The target was a Sel1 repeat family protein from Moritella.

Target sequence: MYETGHGVAQSYSDAINWYRKAAEQENIYAQTNLGDMYKKGLGVTKNNSEALIWYSKAAEQGYLKAKRRLKYLDGI

Starting nanobody, numbered sequentially along the chain: QVQLQESGGGLVQAGGSLRLSCAASGHSISTYTVGWFRQAPGKEREFVGAIRVRDGRTSYADSVKDRFTISRDNAKNTVYLEMNNLKPEDTAVYYCAAIDIRRGPGDYLNVRIYWGQGTQVTVSS

Predicted complex (target, then binder):
């Protein structure tokens, strides 16, 4: 939905609200996607430390994609 | 394994300053990233800032940059959050978390997150 670069109604802000709600409920896919948004600055100011936090939450639960994201994040 | 204890919270007037401590015991946090978070009544927990303890590299949320500073004291196994020019919207329970990311055999990552119990900060107008 969001990541297509569609108009303001499909903004990354809508996506981040969705992912945040699910991520707070420990959804590993949402946590990883939220991490991606902070890493890329989509709908939020880019922040690699916040990306690290969200990726780490998913990685602690065993999600391999999040572990890969951590492996290639700056400062790791 | 590692236990975190926040301290230094309290009541302060708007415009004031506080320093929070995140003291770790049980294991050195020198290779961890330590994050600060806060949760105000009726709101979701939000990221405040973080420090990579090994080299002191820091990052902050936009809402607190230029007012908050994170630092470390490796000899005391402690991370600090210095909060200046406090505003009523900074009122929250503040938590620290230590994030342990280690490479294991076969290029696997092991990730553990250790949380403190929180300390209340109240900023009156």
């Amino acid at each position: 939905m969001y990541e297509t670069g569609h108009g303001v109604a499909q903004s990354y802000s809508d996506a981040i609200n969705w992912y945040r709600k699910a991520a707070e409920q420990e959804n590993i896919y949402a946590q990883t996607n939220l991490g991606d948004m902070y890493k890329k600055g989509l709908g939020v100011t880019k922040n690699n430390s916040e990306a690290l936090i969200w990726y780490s939450k998913a990685a602690e639960q065993g999600y391999l994609k999040a572990k890969r994201r951590l492996k290639y994040l700056d400062g790791i | 394994q590692v236990q975190l204890q926040e301290s230094g919270g309290g009541l302060v007037q708007a415009g004031g300053s506080l320093r929070l401590s995140c003291a770790a015991s049980g294991h050195s946090i020198s290779t961890y990233t330590v994050g600060w978070f806060r949760q105000a009544p009726g709101k979701e927990r939000e990221f405040v800032g973080a420090i990579r303890v090994r080299d002191g590299r820091t990052s902050y949320a936009d809402s607190v940059k230029d007012r908050f500073t994170i630092s470390r004291d490796n000899a005391k196994n402690t991370v600090y959050l210095e909060m200046n020019n406090l505003k009523p919207e900074d009122t929250a329970v503040y938590y620290c978390a230590a994030i342990d990311i280690r490479r294991g055999p076969g290029d696997y990552l092991n990730v553990r997150i250790y949380w403190g119990q929180g300390t209340q900060v109240t900023v009156s107008s």

All structures and effects on binding described here were computed, and only experiments could confirm them.

The first mutant, V111K, was a much poorer predicted binder than the starting design. In the parent, this CDR3 valine rested against the target's helical residues S56, A59 and E60, whereas the mutant could not be placed reliably. Lysine might seem a natural partner for E60, but its long, charged side chain probably fitted badly in a space that suited a compact nonpolar group.

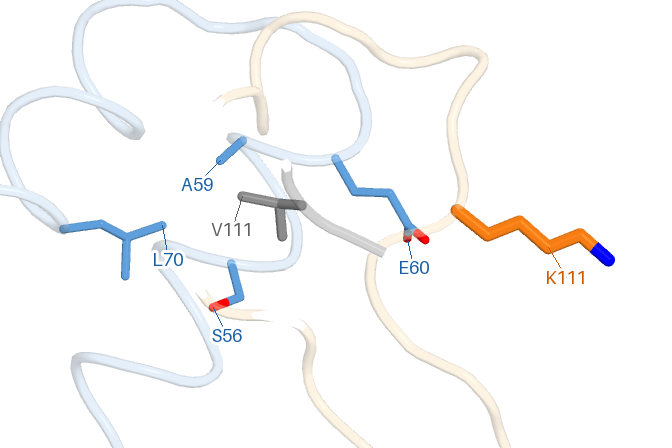
V111K overlaid on the parent's pose near target S56, A59, E60 and L70, with the old side chain in gray, the new one in orange and target residues in blue. Each close-up shows one of several predicted models, with close polar atoms joined by dashes; the text goes by what most predictions agree on, which may be fewer bonds.

R52K+R57H+D107N+L109F was predicted to be severely damaging. In the parent's CDR2, R52 hydrogen-bonded to the backbone of target G75, and R57 only grazed the target. In CDR3, D107 formed a salt bridge with target K71, while L109 lay against L70 and K71 and made a backbone hydrogen bond to K67. Asparagine removed the charge needed for that bridge and phenylalanine added bulk, but with no dependable model of the complex, no single mutation could be blamed.

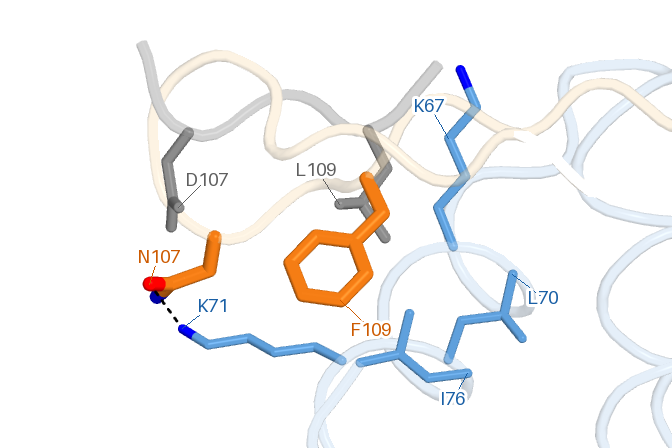
L109F and D107N with target K67, L70, K71 and I76.

R52W alone gave a far poorer predicted binder. Tryptophan kept contact with target G75 and also reached L52, but the hydrogen bond to the G75 backbone disappeared. Added nonpolar contact apparently could not replace the flexible arginine's bond to a backbone carbonyl.

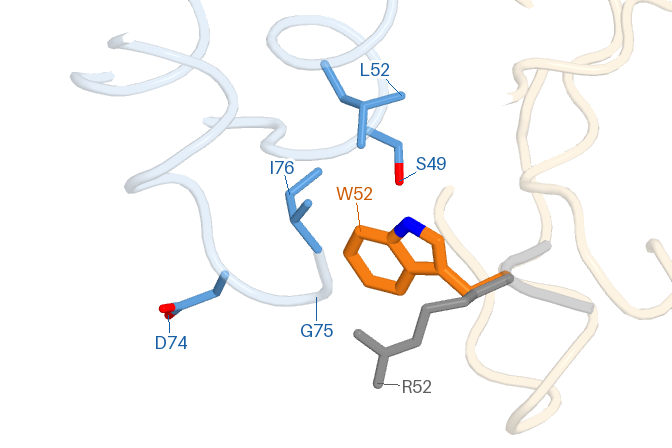
R52W with target S49, L52, D74, G75 and I76.

S59G, in CDR2, was predicted to be advantageous, and this mutant became the parent. The serine's hydrogen bond to target N47 was lost, leaving glycine just brushing S49. Elsewhere, binder G106 gained a backbone hydrogen bond to target K71, binder R45 no longer sat near the similarly charged target K57, and binder I99 loosened its contact with target I53. Removing the side chain may have let the nanobody settle differently, with benefits that outweighed the local loss.

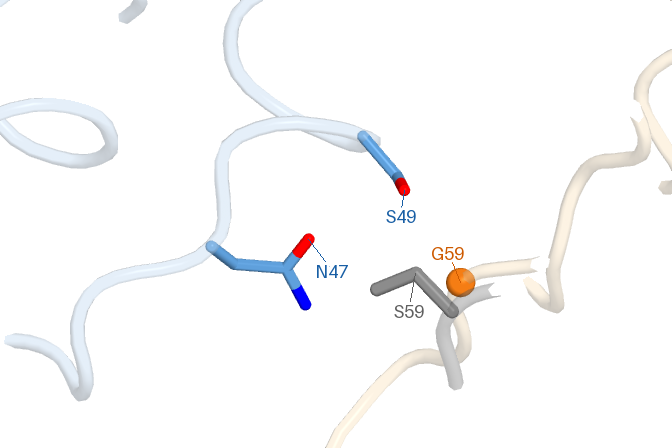
S59G with target N47 and S49.

R112F, in CDR3, made a much poorer predicted binder than this new parent and left the binding mode uncertain. The arginine had only lightly touched target E60, so direct contact explained little. Its positive charge may have been useful near that glutamate, or the aromatic replacement may have disturbed the loop.

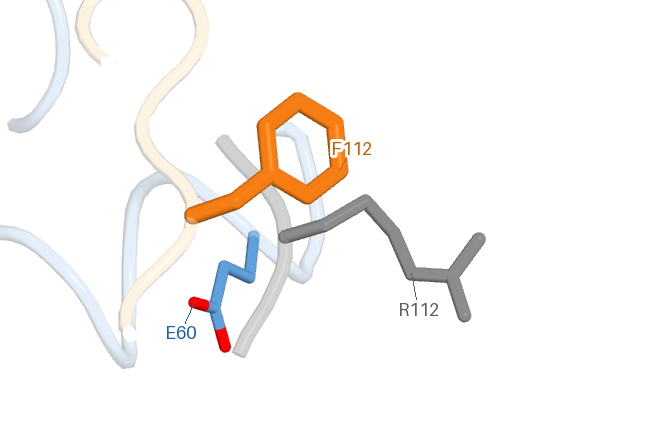
R112F with target E60.

R57S+I101L+L109I+I113G was predicted to be highly damaging, with no reliable docking arrangement. Binder R57 had been peripheral, but I101 contacted target L70, L109 contacted K67, L70 and K71, and I113 lay across S56, K57 and E60. Glycine stripped away that last side chain and would have loosened a backbone that hydrogen-bonded to E60. This was a plausible cause, though the combination did not isolate it.

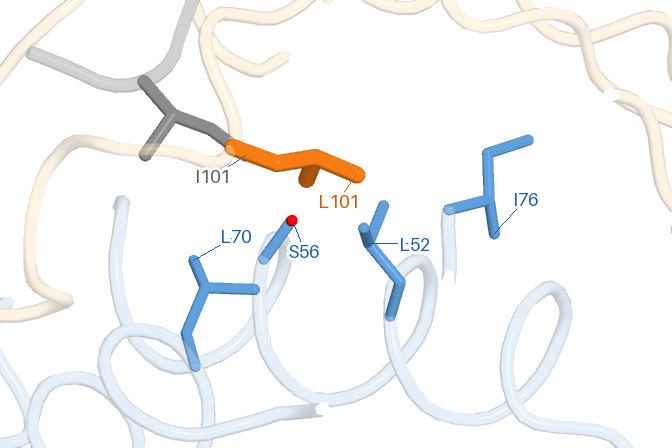
I101L overlaid on the parent's pose, with target L52, S56, L70 and I76.

D107S yielded a far poorer predicted binder whose position on the target was unresolved. By this stage the aspartate made only marginal contact with target K71 and Y72, so the contacts did not account for so large a loss. Its negative charge may still have helped to hold CDR3 beside the target's lysines.

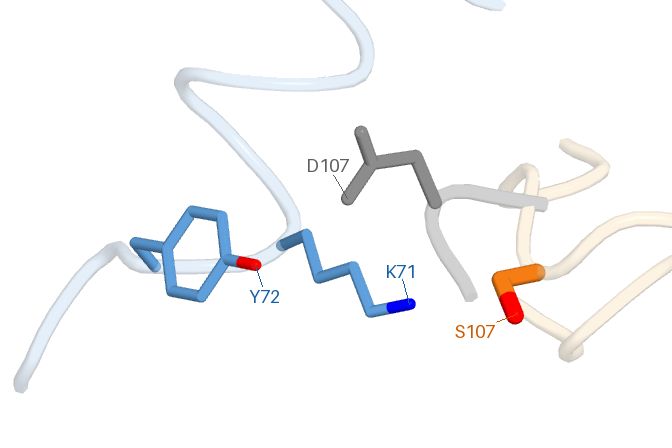
D107S overlaid on the parent's pose, with target K71 and Y72.

G106L was also predicted to be very damaging, and no convincing complex emerged. The parent's glycine hydrogen-bonded to target K71 through its backbone. Leucine has the same backbone groups but cannot adopt all of glycine's conformations, so it may have distorted this part of CDR3.

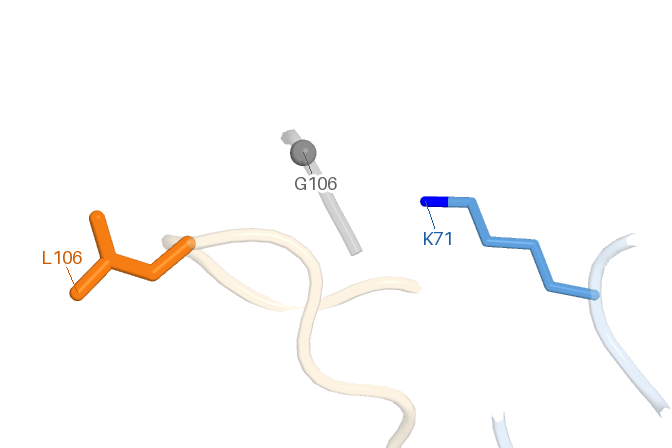
G106L overlaid on the parent's pose, with target K71.

V111I produced a much poorer predicted binder, again without a trustworthy placement. Isoleucine preserved valine's branching and nonpolar character while adding just one carbon. Together with V111K, this suggested that the space against target S56, A59 and E60 had little room for anything larger than valine.

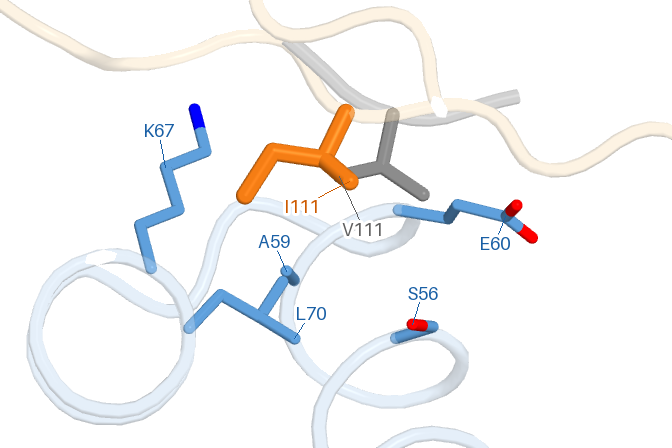
V111I with target S56, A59, E60, K67 and L70.

G59I+G104L+L109P+I113T was predicted to be strongly damaging and could not be docked with confidence. It put bulk back at binder position 59 and enlarged G104, which had no consistent contact with the target. Proline restricted the backbone at 109, where leucine had hydrogen-bonded to target K67, and threonine shrank the nonpolar surface that I113 offered to S56, K57 and E60. Any of these could have contributed.

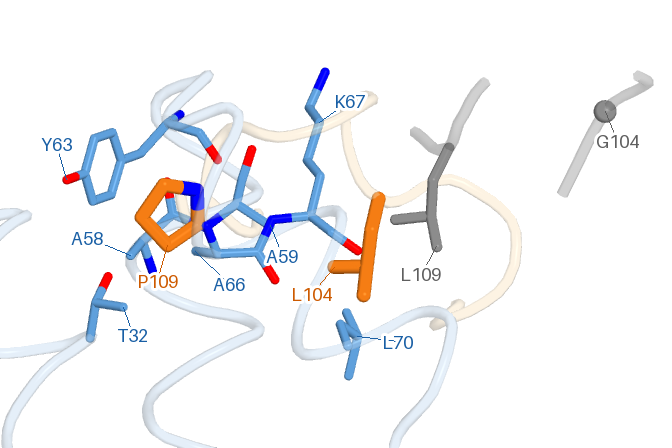
L109P and G104L overlaid on the parent's pose, with target T32, A58, A59, Y63, A66, K67 and L70.

With I113V, the nanobody was a far poorer predicted binder. Valine retained the backbone hydrogen bond to target E60 and the contacts with S56 and E60, but no longer reached K57. Isoleucine's extra carbon therefore seemed important, perhaps because it covered the nonpolar stem of that lysine.

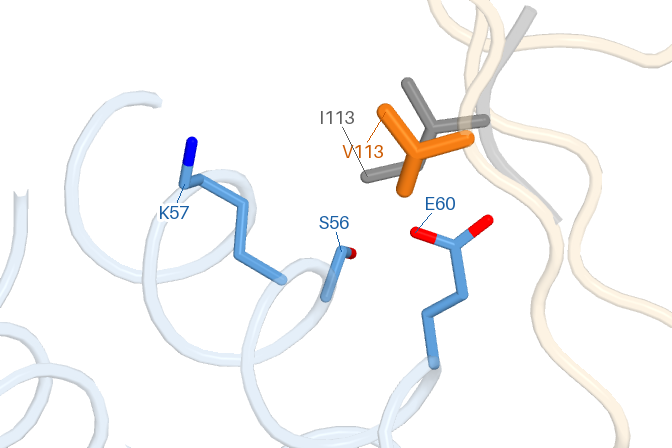
I113V with target S56, K57 and E60.

T33S, in CDR1, was predicted to be severely damaging, leaving no well-defined complex. The threonine had only skimmed target L52 and I76, which hardly explained the size of the effect. Its methyl group may have supported the neighboring binder loops.

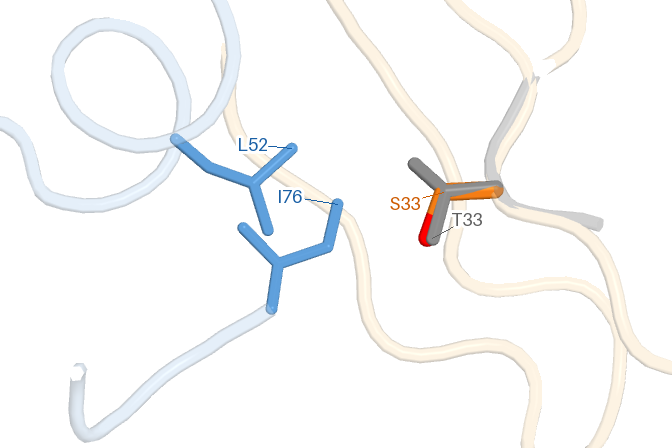
T33S overlaid on the parent's pose, with target L52 and I76.

I101L+G106L+V111L+R112K gave a much poorer predicted binder with an uncertain orientation. It altered the binder side chains facing target L70 and the S56/A59/E60 patch, as well as the arginine near E60. Three substitutions were chemically conservative, although V111L enlarged a position that already appeared cramped. G106L had been damaging alone, so the result said little about the others.

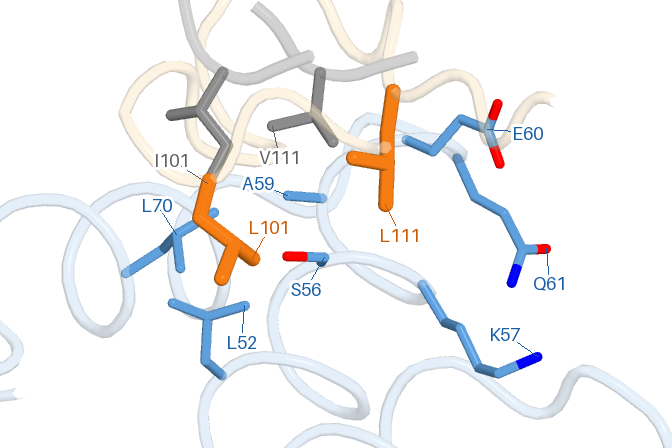
V111L and I101L overlaid on the parent's pose, with target L52, S56, K57, A59, E60, Q61 and L70.

I99E, in CDR3, was predicted to be highly damaging, and the mutant found no dependable position on the target. The isoleucine had sat loosely by target L52, I53 and S56. Glutamate probably brought a charge into a largely nonpolar setting that offered nothing to balance it.

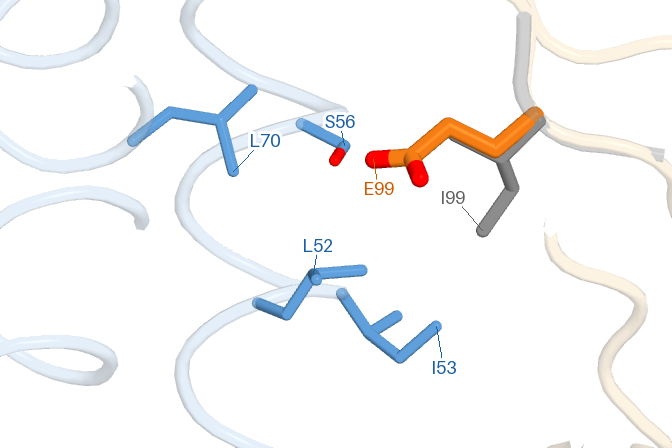
I99E overlaid on the parent's pose, with target L52, I53, S56 and L70.

I51E+R52N+G104R+G106T was a far poorer predicted binder, for which contacts could not be assigned. It replaced binder R52 and G106, which had hydrogen-bonded to target G75 and K71, respectively, and both positions had already proved sensitive. It also introduced charges at I51, which just reached target I76, and at G104. The separate effects remained unknown.

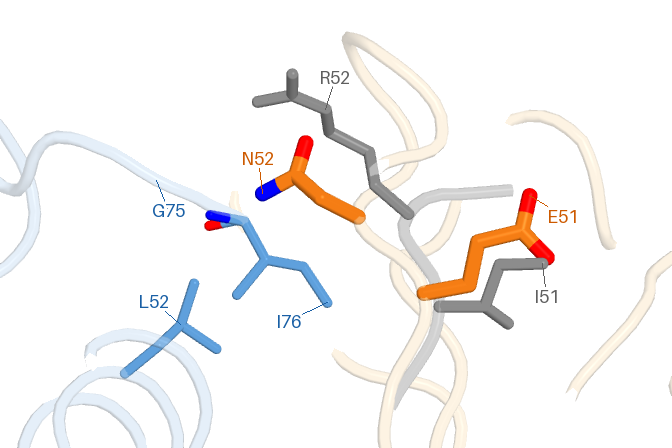
R52N and I51E overlaid on the parent's pose, with target L52, G75 and I76.

R52Y was predicted to be very damaging and gave no reliable complex. Tyrosine can donate a hydrogen bond, but its rigid, neutral ring was apparently no substitute for arginine at the backbone of target G75. As with R52W, the result pointed to a need for arginine's reach, charge or bonding geometry.

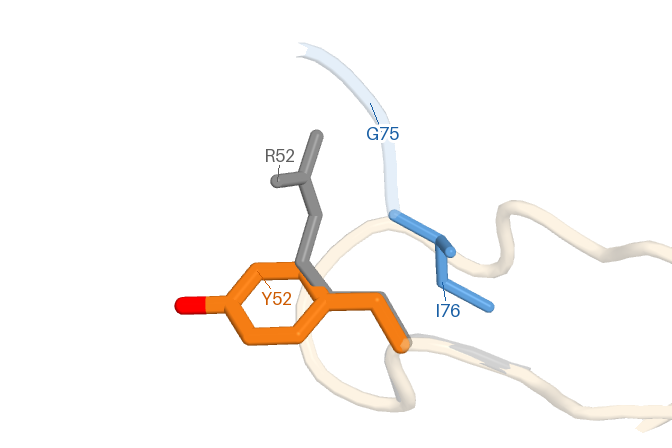
R52Y overlaid on the parent's pose, with target G75 and I76.

Y32L+G104A+Y108T+L109I was a better predicted binder and was carried forward as the parent. Binder positions 32 and 104 made no persistent target contact before or after, while T108 gained a light touch on target K67. I109 kept the backbone hydrogen bond to K67 and the contacts with K67 and K71, though not with L70, and the bond from binder G106 to K71 was lost. These contacts did not explain the gain, which might have come from loop shape and could not be credited to one mutation. L109I had also appeared in a damaging combination, a reminder that a poor mutant need not condemn each of its parts.

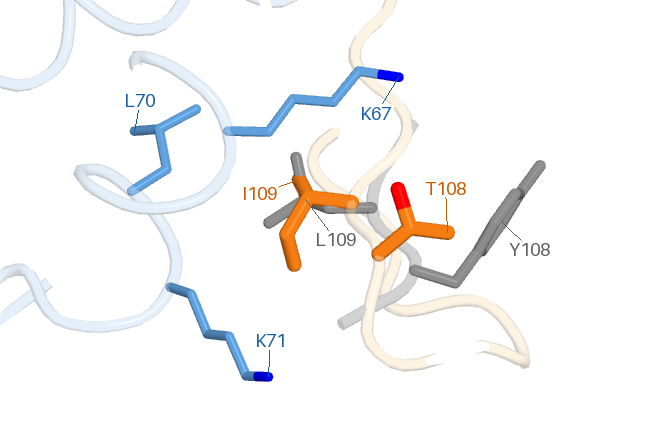
L109I and Y108T with target K67, L70 and K71.

R57M was predicted to be advantageous and was retained. The arginine had grazed target G75 and I76, and methionine made no lasting contact at all. Its CDR2 neighbors engaged instead: R52 and R54 both hydrogen-bonded to the backbone of target D74, and R54 also formed a salt bridge with it. Removing a positive charge from this arginine-rich loop may have let the remaining arginines take up better positions.

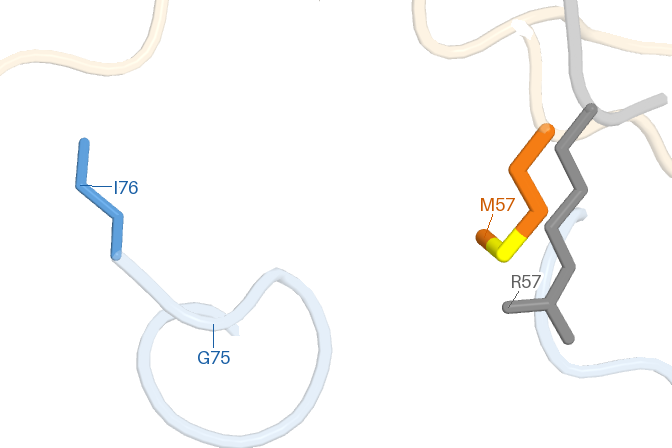
R57M with target G75 and I76.

This last mutant was the best design overall and a far better predicted binder than the start, with a confidently modelled interface. It carried Y32L+R57M+S59G+G104A+Y108T+L109I.

Final sequence: QVQLQESGGGLVQAGGSLRLSCAASGHSISTLTVGWFRQAPGKEREFVGAIRVRDGMTGYADSVKDRFTISRDNAKNTVYLEMNNLKPEDTAVYYCAAIDIRRAPGDTINVRIYWGQGTQVTVSS

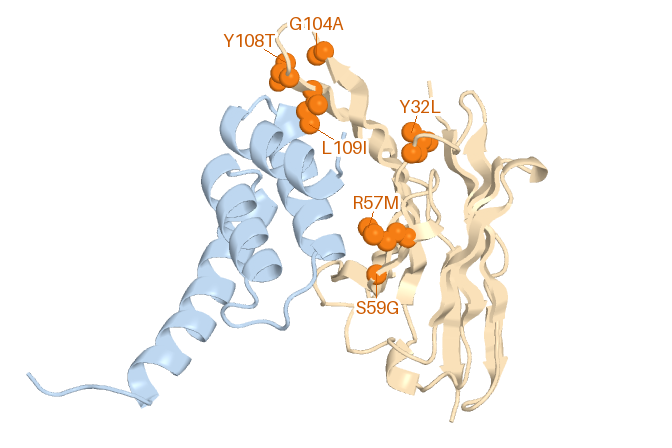
The whole final complex, with the target in pale blue, the binder in pale orange and side chains that differ from the start as orange spheres.

For this target, the predictions favored closely fitted aliphatic side chains in CDR3. Binder V111 and I113 covered the target's S56 to E60 helical face, and neither tolerated the one-carbon change tried. I99 met target S56, I101 met L70, D74 and I76, and I109 lay against K67, L70 and K71. Backbone hydrogen bonds from I109 to K67 and from I113 to E60 secured the loop. The binder's framework also contributed, with aromatic F37 and F47 against target I53, and Y60 and D62 hydrogen-bonding to target N47 and T45, although these positions were never varied.

Around that core, the predictions favored complementary charge. In the final model, binder D107 paired with target K71, R112 with E60 and R54 with D74, while R52 bonded to the D74 backbone. Glycine was preferred to serine at binder position 59, and methionine to arginine at 57. The changes to avoid were aromatic residues at 52 or 112, larger residues at 111, shortening at 33 or 113, a negative charge at 99, loss of the acid at 107 and bulk at 106. The predicted gains came mostly from changes at the edge of the interface that left its central contacts in place.